Designing an antibody Fv against a Streptomyces SUKH-3 protein

The target is a SUKH-3 domain containing protein from Streptomyces.

Target sequence: MAETFDHNPQVWTAGRLREALAALPDETPIHIGVADSPGDFDSYGDHVLVAAEPVELEIGGEAFVQFTLFADALAGVYHREVE

Starting antibody, numbered sequentially along each chain: VH: QVQLQESGPGLVKPSETLSLTCTVSGGSGFGRFSRFGWIRQPPGKGLEWIGSILVGVSTSYNPSLKSRVTISVDTSKNQFSLKMNSMTAADTAVYYCARMGAVLNTDLGNRIVHYFQYWGQGTLVTVSS VL: QSALTQPPSVSGAPGQRVAISCTGSSAFSASTFVAHWYQQLPRTAPKLLIYGNDKRASGVPDRFSGSQSGTSASLVITGLQPEDEADYFCQSYDSSLRSYVFGTGTKVTVL

In silico complex, binder last:
């Protein structure tokens, strides 16, 4: 039986992120944990931060810019489909 | 190195509220982003997860207990606490606090999973009129 | 409701091999199933034994080993010693209910 619920995360701003990073040594690798479902950090995917860029997109015909941190898979061997 | 100690009353009357506190010491035991849990064990029976907290981020509760459980933290005292309302005889158990560990599981697509790494000694809570 | 089922008891003579199974109900998914194991000596708190399916906690002898296949896990004790007489619990996480789940427990008796 499926139920719905409201999910209202507190989204960080650039200032909050700068504060969080301020004490880290410059060479610290940054990981991004992606929750398995809304609000679930008891199990999450492990990713590495590889880029931070503004992204232009349209929603409903309107343009805006969304600053985006790009997370990639960990280094390793992965499958790909072979024809 | 991490040590946990439960404290609180050993006897609670039916319908009243249980309050327990866990004090964390040693090593890098307590801080923002530390993960802690409460687990209970009725005498002669198995273990039941009550809830957990990732400090500064989130709390999670056993769905069967969620309506009457609150976990909170006091970072200035290196403590986290359990409050459980509406106690009944079925809630008689040893209550444990624990610090949770994390491990990367690469077999399942590089996922971080959690387990109960360090346990307190436990405190018996009896619900009796 | 999610469940992790273990045999109620197993026994062996000193030096023998015993295995404890932990079988997840249909609420668990083979693609996310990870088991951890705890030893509980009489009248003491549980102690972490195995985590992440197969990793031994600090100080745990190599006669303890763990494995996982699908939604089942196994703890194996080789060279059984009298001090291994205890209750053993597996534990996993049910992501659909966002709930940590402990197994039913197994009493190991050393004959």
């Amino acid at each position: 039986m499926a139920e719905t619920f409201d999910h209202n995360p507190q989204v960080w701003t650039a200032g909050r992120l700068r504060e969080a990073l301020a004490a880290l040594p410059d060479e610290t690798p940054i990981h991004i944990g992606v929750a398995d479902s809304p609000g679930d950090f008891d199990s999450y995917g492990d990713h590495v931060l590889v880029a931070a860029e503004p992204v232009e997109l349209e929603i409903g015909g309107e343009a805006f810019v969304q600053f985006t941190l790009f997370a990639d898979a960990l280094a390793g061997v992965y499958h790909r489909e072979v024809e | 190195q991490v040590q946990l100690q439960e404290s609180g009353p050993g006897l609670v009357k039916p319908s009243e509220t249980l309050s327990l506190t866990c004090t964390v010491s040693g090593g890098s035991g307590f801080g923002r982003f530390s993960r802690f849990g409460w687990i209970r064990q009725p005498p002669g029976k198995g273990l039941e997860w009550i809830g957990s907290i990732l400090v500064g981020v989130s709390t999670s509760y056993n769905p069967s207990l969620k309506s009457r459980v609150t976990i909170s933290v006091d970072t200035s005292k290196n403590q986290f606490s359990l409050k459980m309302n509406s106690m009944t005889a079925a809630d008689t158990a040893v209550y444990y606090c624990a610090r949770m560990g994390a491990v990367l599981n690469t077999d399942l697509g590089n996922r971080i999973v959690h387990y109960f790494q360090y346990w307190g000694q436990g405190t018996l809570v009896t619900v009796s009129s | 409701q999610s469940a992790l089922t273990q045999p109620p008891s197993v026994s062996g003579a000193p030096g023998q091999r015993v295995a404890i199974s932990c079988t997840g109900s249909s609420a668990f998914s083979a693609s996310t199933f990870v088991a951890h194991w705890y030893q509980q000596l009489p009248r003491t708190a549980p102690k972490l034994l195995i985590y992440g399916n197969d990793k031994r906690a600090s100080g745990v002898p190599d006669r303890f080993s763990g494995s996982q296949s699908g939604t089942s896990a196994s703890l194996v004790i080789t060279g059984l010693q009298p001090e291994d007489e205890a209750d053993y619990f597996c534990q996993s996480y049910d992501s659909s209910l966002r709930s940590y789940v402990f197994g039913t427990g197994t009493k190991v008796t050393v004959l």

All structures and binding effects here come from computation, not measurement.

The first design changes light-chain A to G at position 35, Y to R at 93 and S to T at 95. A35 has no stable target contact, Y93 hydrogen-bonds to target D40 and lies against D40, D42 and S43, and S95 grazes D40. Is this variant affinity-enhancing, affinity-reducing or neutral?

Prediction: Neutral. Light-chain R93 forms salt bridges with target D40 and D42, while the other changes add no contacts. Charge pairing may simply replace what the ring supplied. The starting antibody remains the parent sequence, on which designs are built until one improves on it.

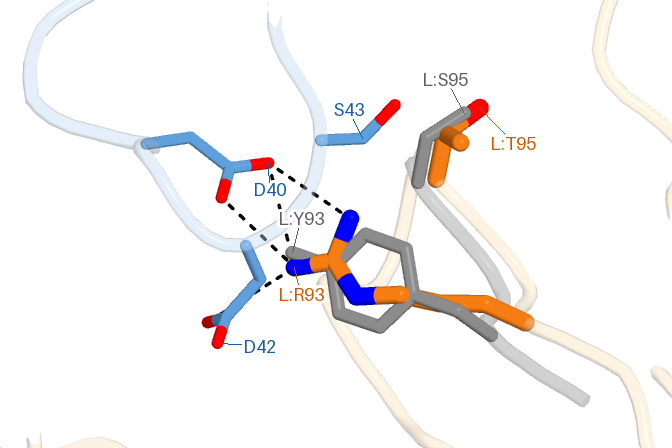
Light-chain Y to R at 93 and S to T at 95, with old side chains gray, new ones orange, and target D40, D42 and S43 blue. In every panel, a dashed line is a polar contact in that particular model; some don't hold up in repeat predictions, and the text doesn't count them.

Now change heavy-chain R to F at position 32 and I to V at 112, plus light-chain Y to A at 100. R32 sits near the like-charged target R16, I112 pairs backbones with target Y44, and Y100 hydrogen-bonds to target D42. True or false: this variant binds less tightly than the parent sequence?

Prediction: True, far less tightly. No reliable bound arrangement emerges, so contacts cannot tell us which change is responsible.

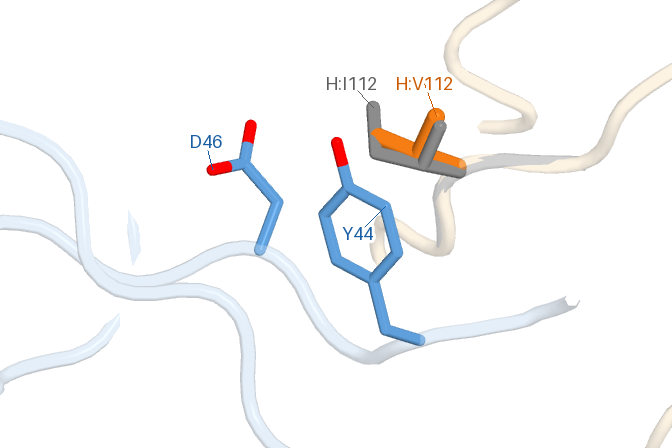
Heavy-chain I to V at 112, beside target Y44 and D46.

Take heavy-chain N to Q at position 110 and I to P at 112, with light-chain Y to H at 93. N110 and I112 make backbone hydrogen bonds to target D46 and Y44 respectively, and Y93 bonds to target D40. Would you expect these changes to help engagement?

Prediction: No, they should hinder it. The binding geometry is uncertain. Proline lacks a backbone NH and could disrupt pairing with the target strand, though its effect is not isolated.

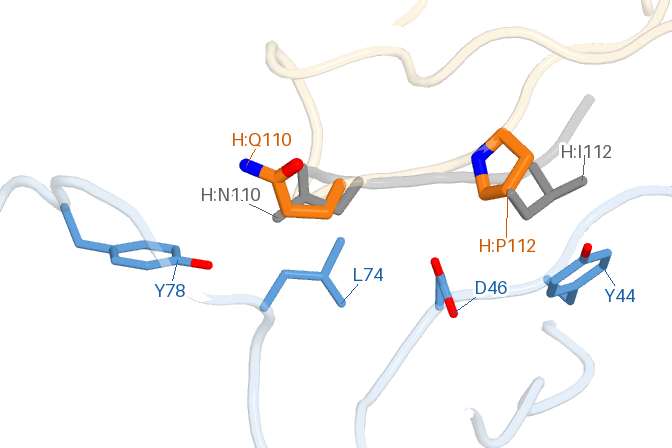
Heavy-chain N to Q at 110 and I to P at 112, with target Y44, D46, L74 and Y78.

Consider heavy-chain R to K at position 32 and R to L at 111, with light-chain R to K at 98. R32 neighbours target R16, R111 pairs with target D36 and bonds to S43, and R98 pairs with target D40 and bonds to the G39 backbone. Which category fits: affinity-enhancing, affinity-reducing or affinity-neutral?

Prediction: Affinity-neutral, so the parent sequence stays. Heavy-chain K32 makes no lasting contact, heavy-chain L111 rests on target Y44, and light-chain K98 bonds to the target P38 backbone. New packing and less repulsion may offset the lost salt bridges.

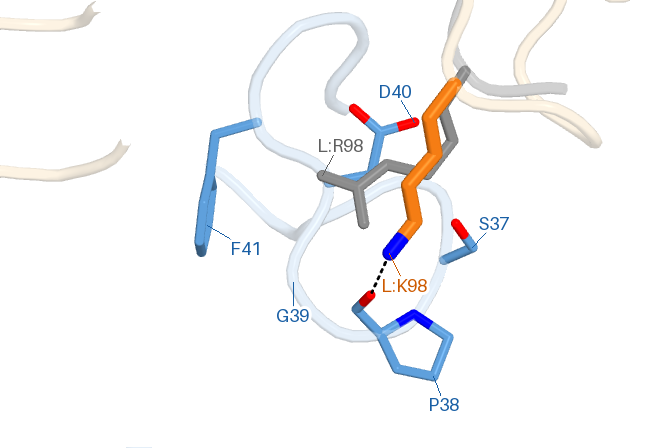
Light-chain R to K at 98, with target S37 through F41.

Next come heavy-chain M to K at position 100 and H to F at 114, with light-chain S to T at 95. M100 has no stable contact, H114 lies against target D42 and Y44 and bonds to the D42 backbone, and S95 grazes target D40. Would you classify this design as affinity-enhancing, affinity-reducing or neutral?

Prediction: Affinity-enhancing, and all three changes enter the parent sequence. Heavy-chain K100 gains a salt bridge to target D42, heavy-chain F114 keeps the packing without the hydrogen bond, and light-chain T95 only brushes the target. Heavy-chain S60 loses its bond to D42. The added positive charge beside this acidic loop plausibly outweighs the losses.

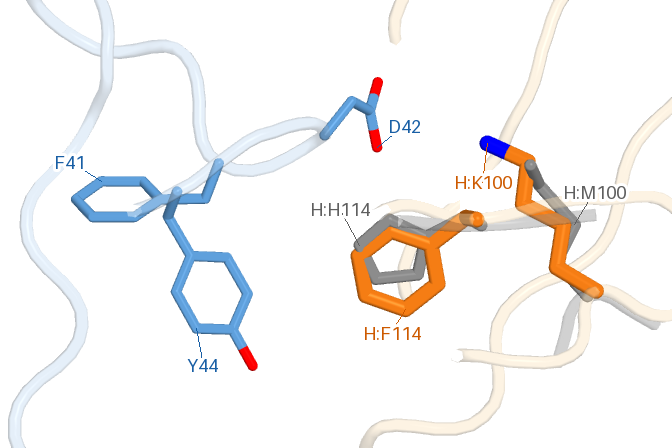
Heavy-chain H to F at 114 and M to K at 100, with target F41, D42 and Y44.

Try heavy-chain R to Y at position 111, with light-chain Y to N at 93 and R to Y at 98. R111 pairs with target D36, Y93 bonds to target D40, and R98 now bonds to the target P38 backbone. True or false: binding is weaker than with the parent sequence?

Prediction: True, much weaker. The antibody cannot be placed with confidence. Removing two arginines facing an acidic loop may contribute.

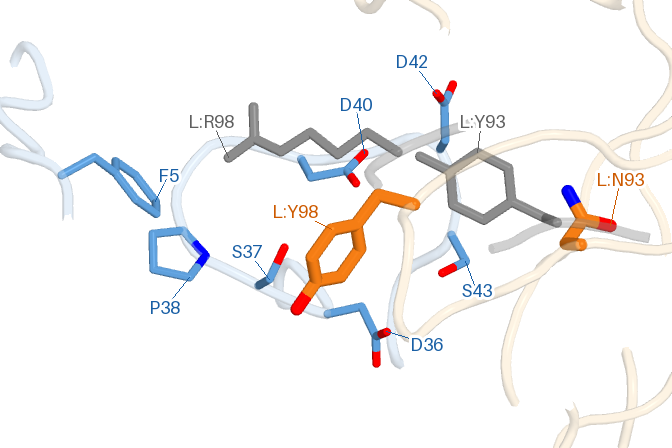
Light-chain R to Y at 98 and Y to N at 93, near target P38, D40 and D42.

Suppose we change heavy-chain F to Y at position 114, with light-chain Y to R at 93 and S to A at 99. F114 rests on target D42 and Y44, Y93 bonds to target D40, and S99 has no lasting contact. Should this help the antibody engage?

Prediction: Yes, it should help, and this becomes the parent sequence. Heavy-chain Y114 adds a hydrogen bond to target Y44. In the light chain, R93 forms a salt bridge with target D40, R98 gains a bond to target S37, and A99 adds no contact. Since R93 appeared earlier in a neutral design, the new hydroxyl is an attractive but unproven explanation.

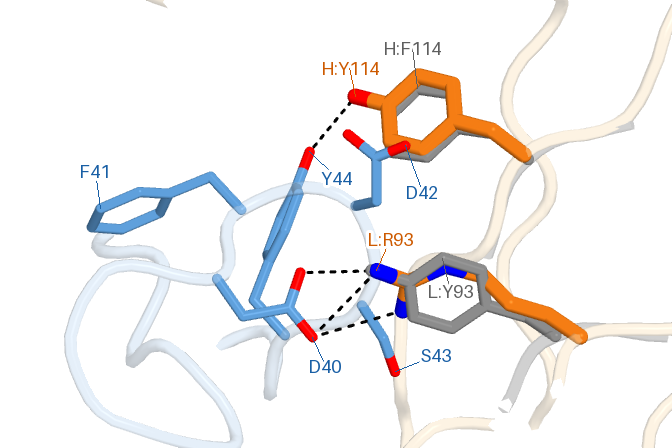
Light-chain Y to R at 93 and heavy-chain F to Y at 114, with target D40 through Y44.

Now take heavy-chain L to F at position 104 and R to A at 111, with light-chain R to K at 93. L104 touches target L74, while R111 and R93 pair with target D36 and D40 respectively. Is the combination affinity-enhancing, affinity-reducing or affinity-neutral?

Prediction: Strongly affinity-reducing. There is no dependable structure to inspect. Alanine at heavy-chain 111 offers neither arginine's charge nor leucine's bulk, which may be part of the cost.

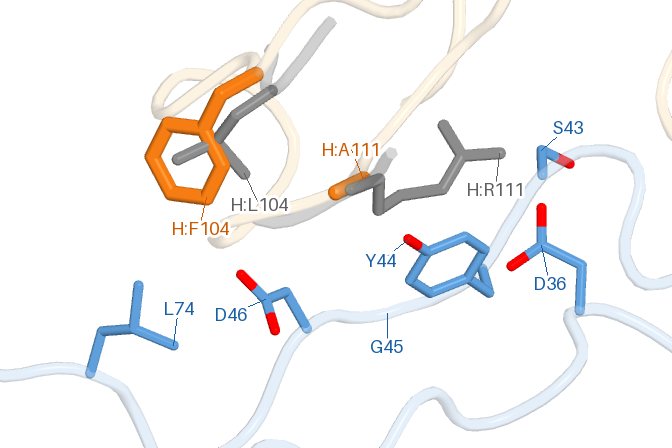
Heavy-chain R to A at 111 and L to F at 104, near target D36, Y44 and L74.

Another design changes heavy-chain R to Y at position 111 and Y to N at 114, plus light-chain R to N at 93. The arginines pair with target D36 and D40, and Y114 lies against target D42 and Y44. How would you classify its effect on affinity: enhancing, reducing or neutral?

Prediction: Reducing, by a wide margin. The complex is too uncertain to read, but giving up both charges and the ring at 114 probably removes too much at once.

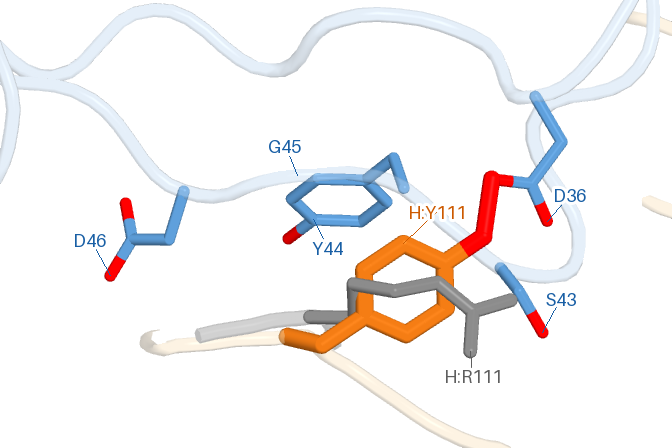
Heavy-chain R to Y at 111, near target D36, S43 and Y44.

Consider heavy-chain R to K at position 35 and L to M at 104, with light-chain R to E at 98. R35 holds target D42 and the F41 backbone, L104 touches target L74, and R98 contacts target S37, P38 and D40. True or false: this variant binds less tightly than the parent sequence?

Prediction: True, it binds less tightly. Heavy-chain K35 loses arginine's contacts, heavy-chain Y114 loses its hydrogen bond, and light-chain E98 puts negative charge beside target D40. These costs seem to exceed gains such as heavy-chain M104 reaching target D46.

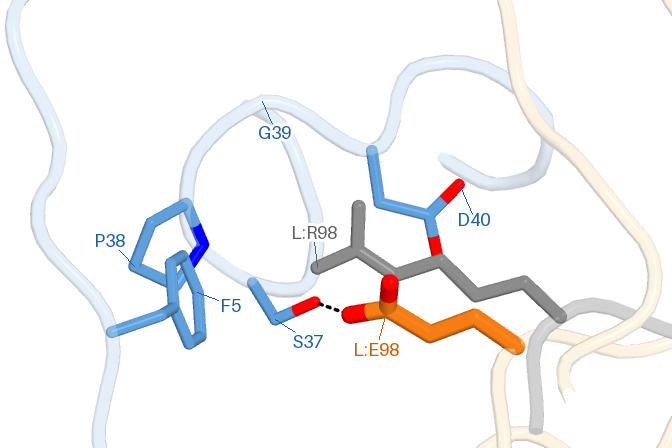
Light-chain R to E at 98, near target S37, P38 and D40.

Heavy-chain I112 pairs backbones with target Y44 and rests against Y44 and D46. Would you expect I to F at position 112, alone, to help engagement?

Prediction: No, it should hinder engagement. Phenylalanine keeps the same contacts, so they do not explain the decline. Perhaps the larger ring fits less comfortably.

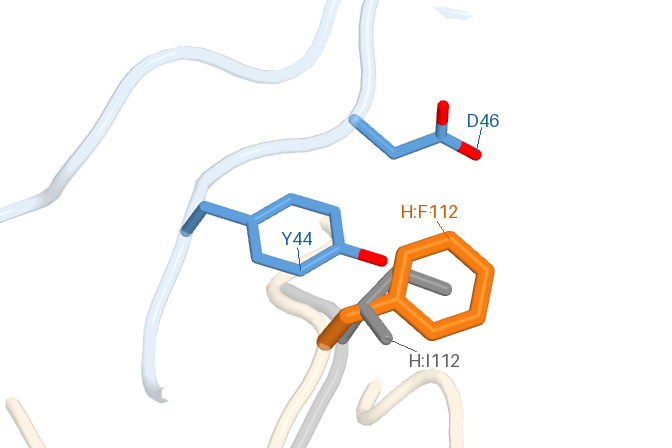
Heavy-chain I to F at 112, with target Y44 and D46.

Heavy-chain F36 has no stable contact with the target. How would you categorise F to W at position 36: affinity-enhancing, affinity-reducing or affinity-neutral?

Prediction: Affinity-neutral, and the change is not kept. Tryptophan makes no stable contact either, which may be why it matters little.

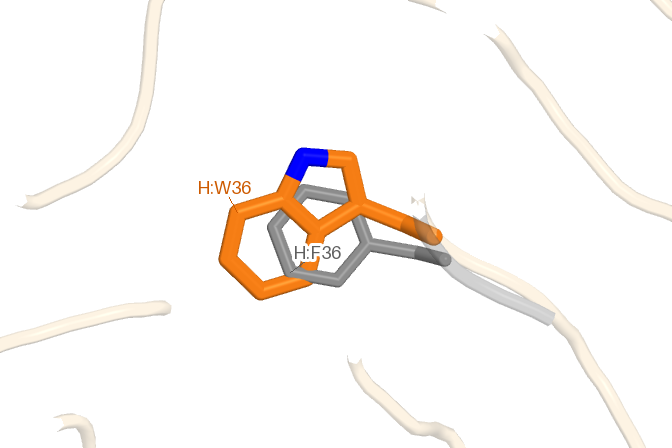
Heavy-chain F to W at 36, with no target residue near enough to draw.

Light-chain Y100 lies against target D42 and hydrogen-bonds to it. Is Y to G at position 100 affinity-enhancing, affinity-reducing or neutral?

Prediction: Affinity-reducing. Glycine loses those contacts, and heavy-chain R35 and K100 lose their salt bridges to target D42. Light-chain R93 and R98 pair with D42 instead, without making up the loss. The tyrosine seems to hold this aspartate in position for the heavy chain.

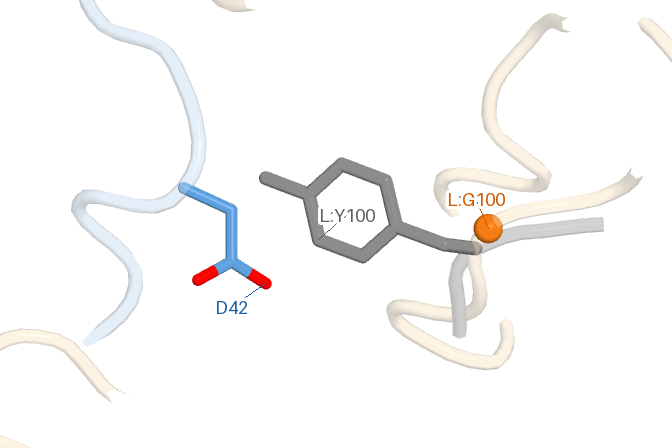
Light-chain Y to G at 100, with target D42.

Try heavy-chain T to S at position 106 and N to G at 110, with light-chain R to A at 98. T106 has no lasting contact, N110 touches target D46 and L74, and R98 bonds to target S37 and P38. True or false: the parent sequence binds more tightly than this variant?

Prediction: True. Heavy-chain S106 adds nothing, and G110 keeps the backbone bond to target D46 but leaves L74. Light-chain A98 only rests on target D40, although T95 gains a bond to target S37. Trimming either contacting side chain could account for the loss.

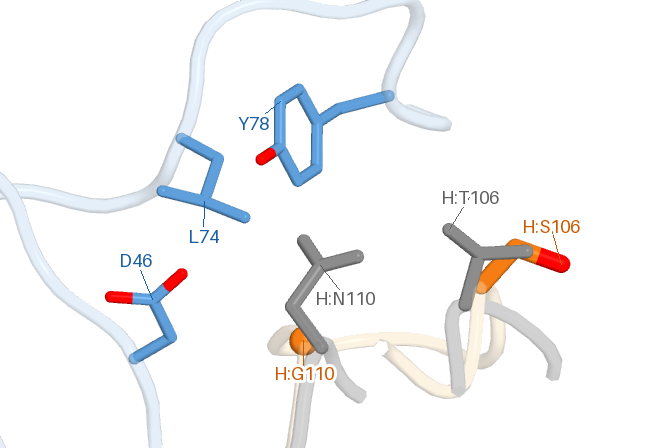
Heavy-chain N to G at 110 and T to S at 106, with target D46, L74 and Y78.

Heavy-chain K100 forms a salt bridge with target D42. Would K to H at position 100 help the antibody engage?

Prediction: No, it should hinder engagement severely. No trustworthy complex emerges. Histidine is shorter and mostly uncharged, so it probably cannot maintain the bridge. Since the original methionine allowed a bound structure without one, the ring may also fit poorly.

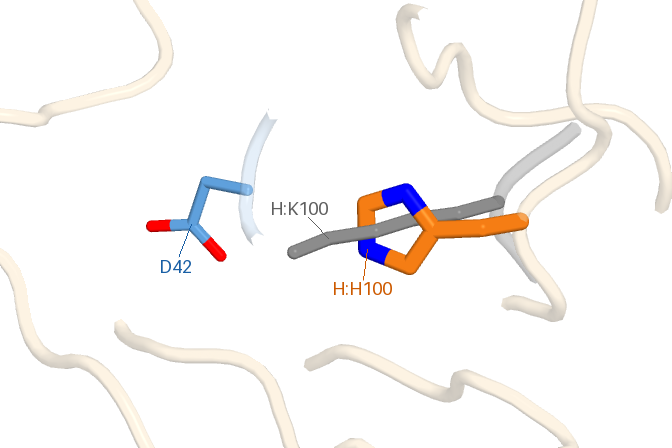
Heavy-chain K to H at 100, with target D42.

Heavy-chain A102 sits in the CDR-H3 loop without a stable target contact. Is A to P at position 102 affinity-enhancing, affinity-reducing or affinity-neutral?

Prediction: Affinity-enhancing, and proline joins the parent sequence. It makes no stable contact either, so direct interactions do not explain the gain. It may stiffen the loop in a useful shape.

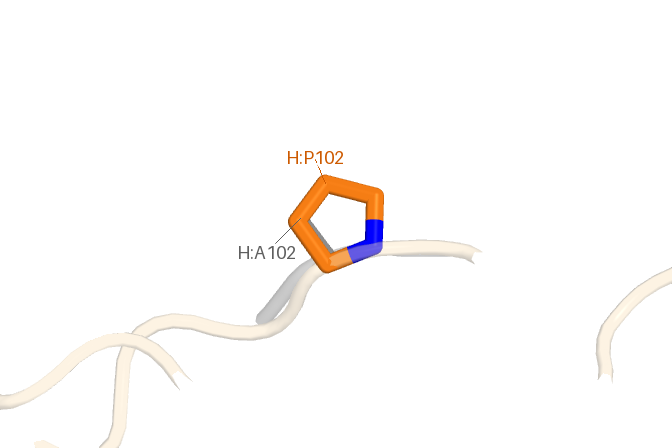
Heavy-chain A to P at 102, with no target residue close enough to show.

Take heavy-chain R to L at position 35, K to R at 100 and R to L at 111. R35 and K100 pair with target D42, and R111 with target D36. Would you classify this variant as affinity-enhancing, affinity-reducing or neutral?

Prediction: Sharply affinity-reducing. In the heavy chain, L35 only grazes target D42, R100 makes no lasting contact, and L111 pairs backbones with target Y44, suggesting a shifted loop. New packing against target F41 does not compensate. Since L111 was tolerated in an earlier combination, the lost bridges to D42 are the likelier cause.

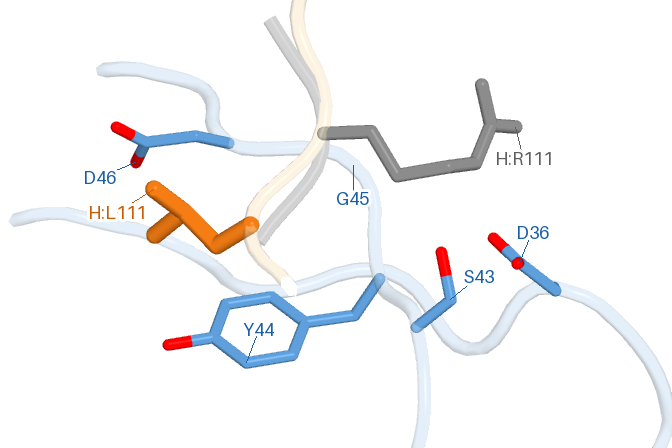
Heavy-chain R to L at 111, near target D36, Y44 and D46.

The best design carries heavy-chain K100, P102 and Y114 with light-chain R93, T95 and A99. It is predicted to bind far better than the starting antibody, with moderate confidence in its modelled interface.

Its sequence: VH: QVQLQESGPGLVKPSETLSLTCTVSGGSGFGRFSRFGWIRQPPGKGLEWIGSILVGVSTSYNPSLKSRVTISVDTSKNQFSLKMNSMTAADTAVYYCARKGPVLNTDLGNRIVYYFQYWGQGTLVTVSS VL: QSALTQPPSVSGAPGQRVAISCTGSSAFSASTFVAHWYQQLPRTAPKLLIYGNDKRASGVPDRFSGSQSGTSASLVITGLQPEDEADYFCQSRDTSLRAYVFGTGTKVTVL

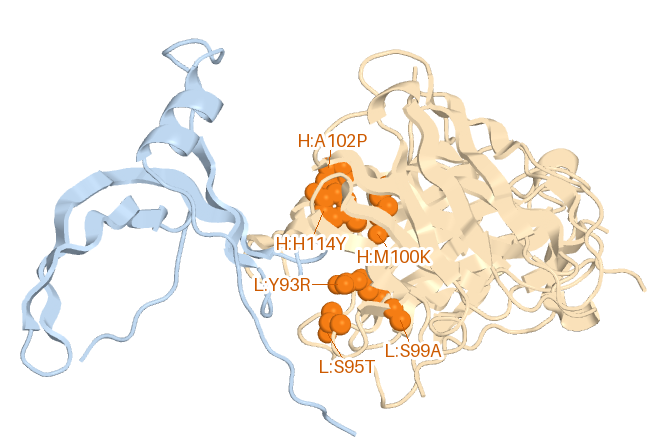
The whole final complex, with the target pale blue, the antibody pale orange and side chains that differ from the start as orange spheres.

What, then, does this target want? The predictions favor surrounding target D42 with arginine at heavy-chain 35, lysine at heavy-chain 100, and tyrosines at light-chain 100 and heavy-chain 114. Along the rest of that acidic loop, they favor heavy-chain R111 at target D36 and light-chain R93 and R98 near target D40, though these positions tolerate some substitutions. Against the target strand at Y44 and D46, they favor backbone pairing through heavy-chain N110 and I112, with proline further back at 102.

They disfavor histidine at heavy-chain 100, phenylalanine at heavy-chain 112 and glycine at light-chain 100. Less certainly, because the changes come in groups, they also argue against proline in the paired strand, negative charge beside target D40, and removing several positive side chains around the acidic loop at once.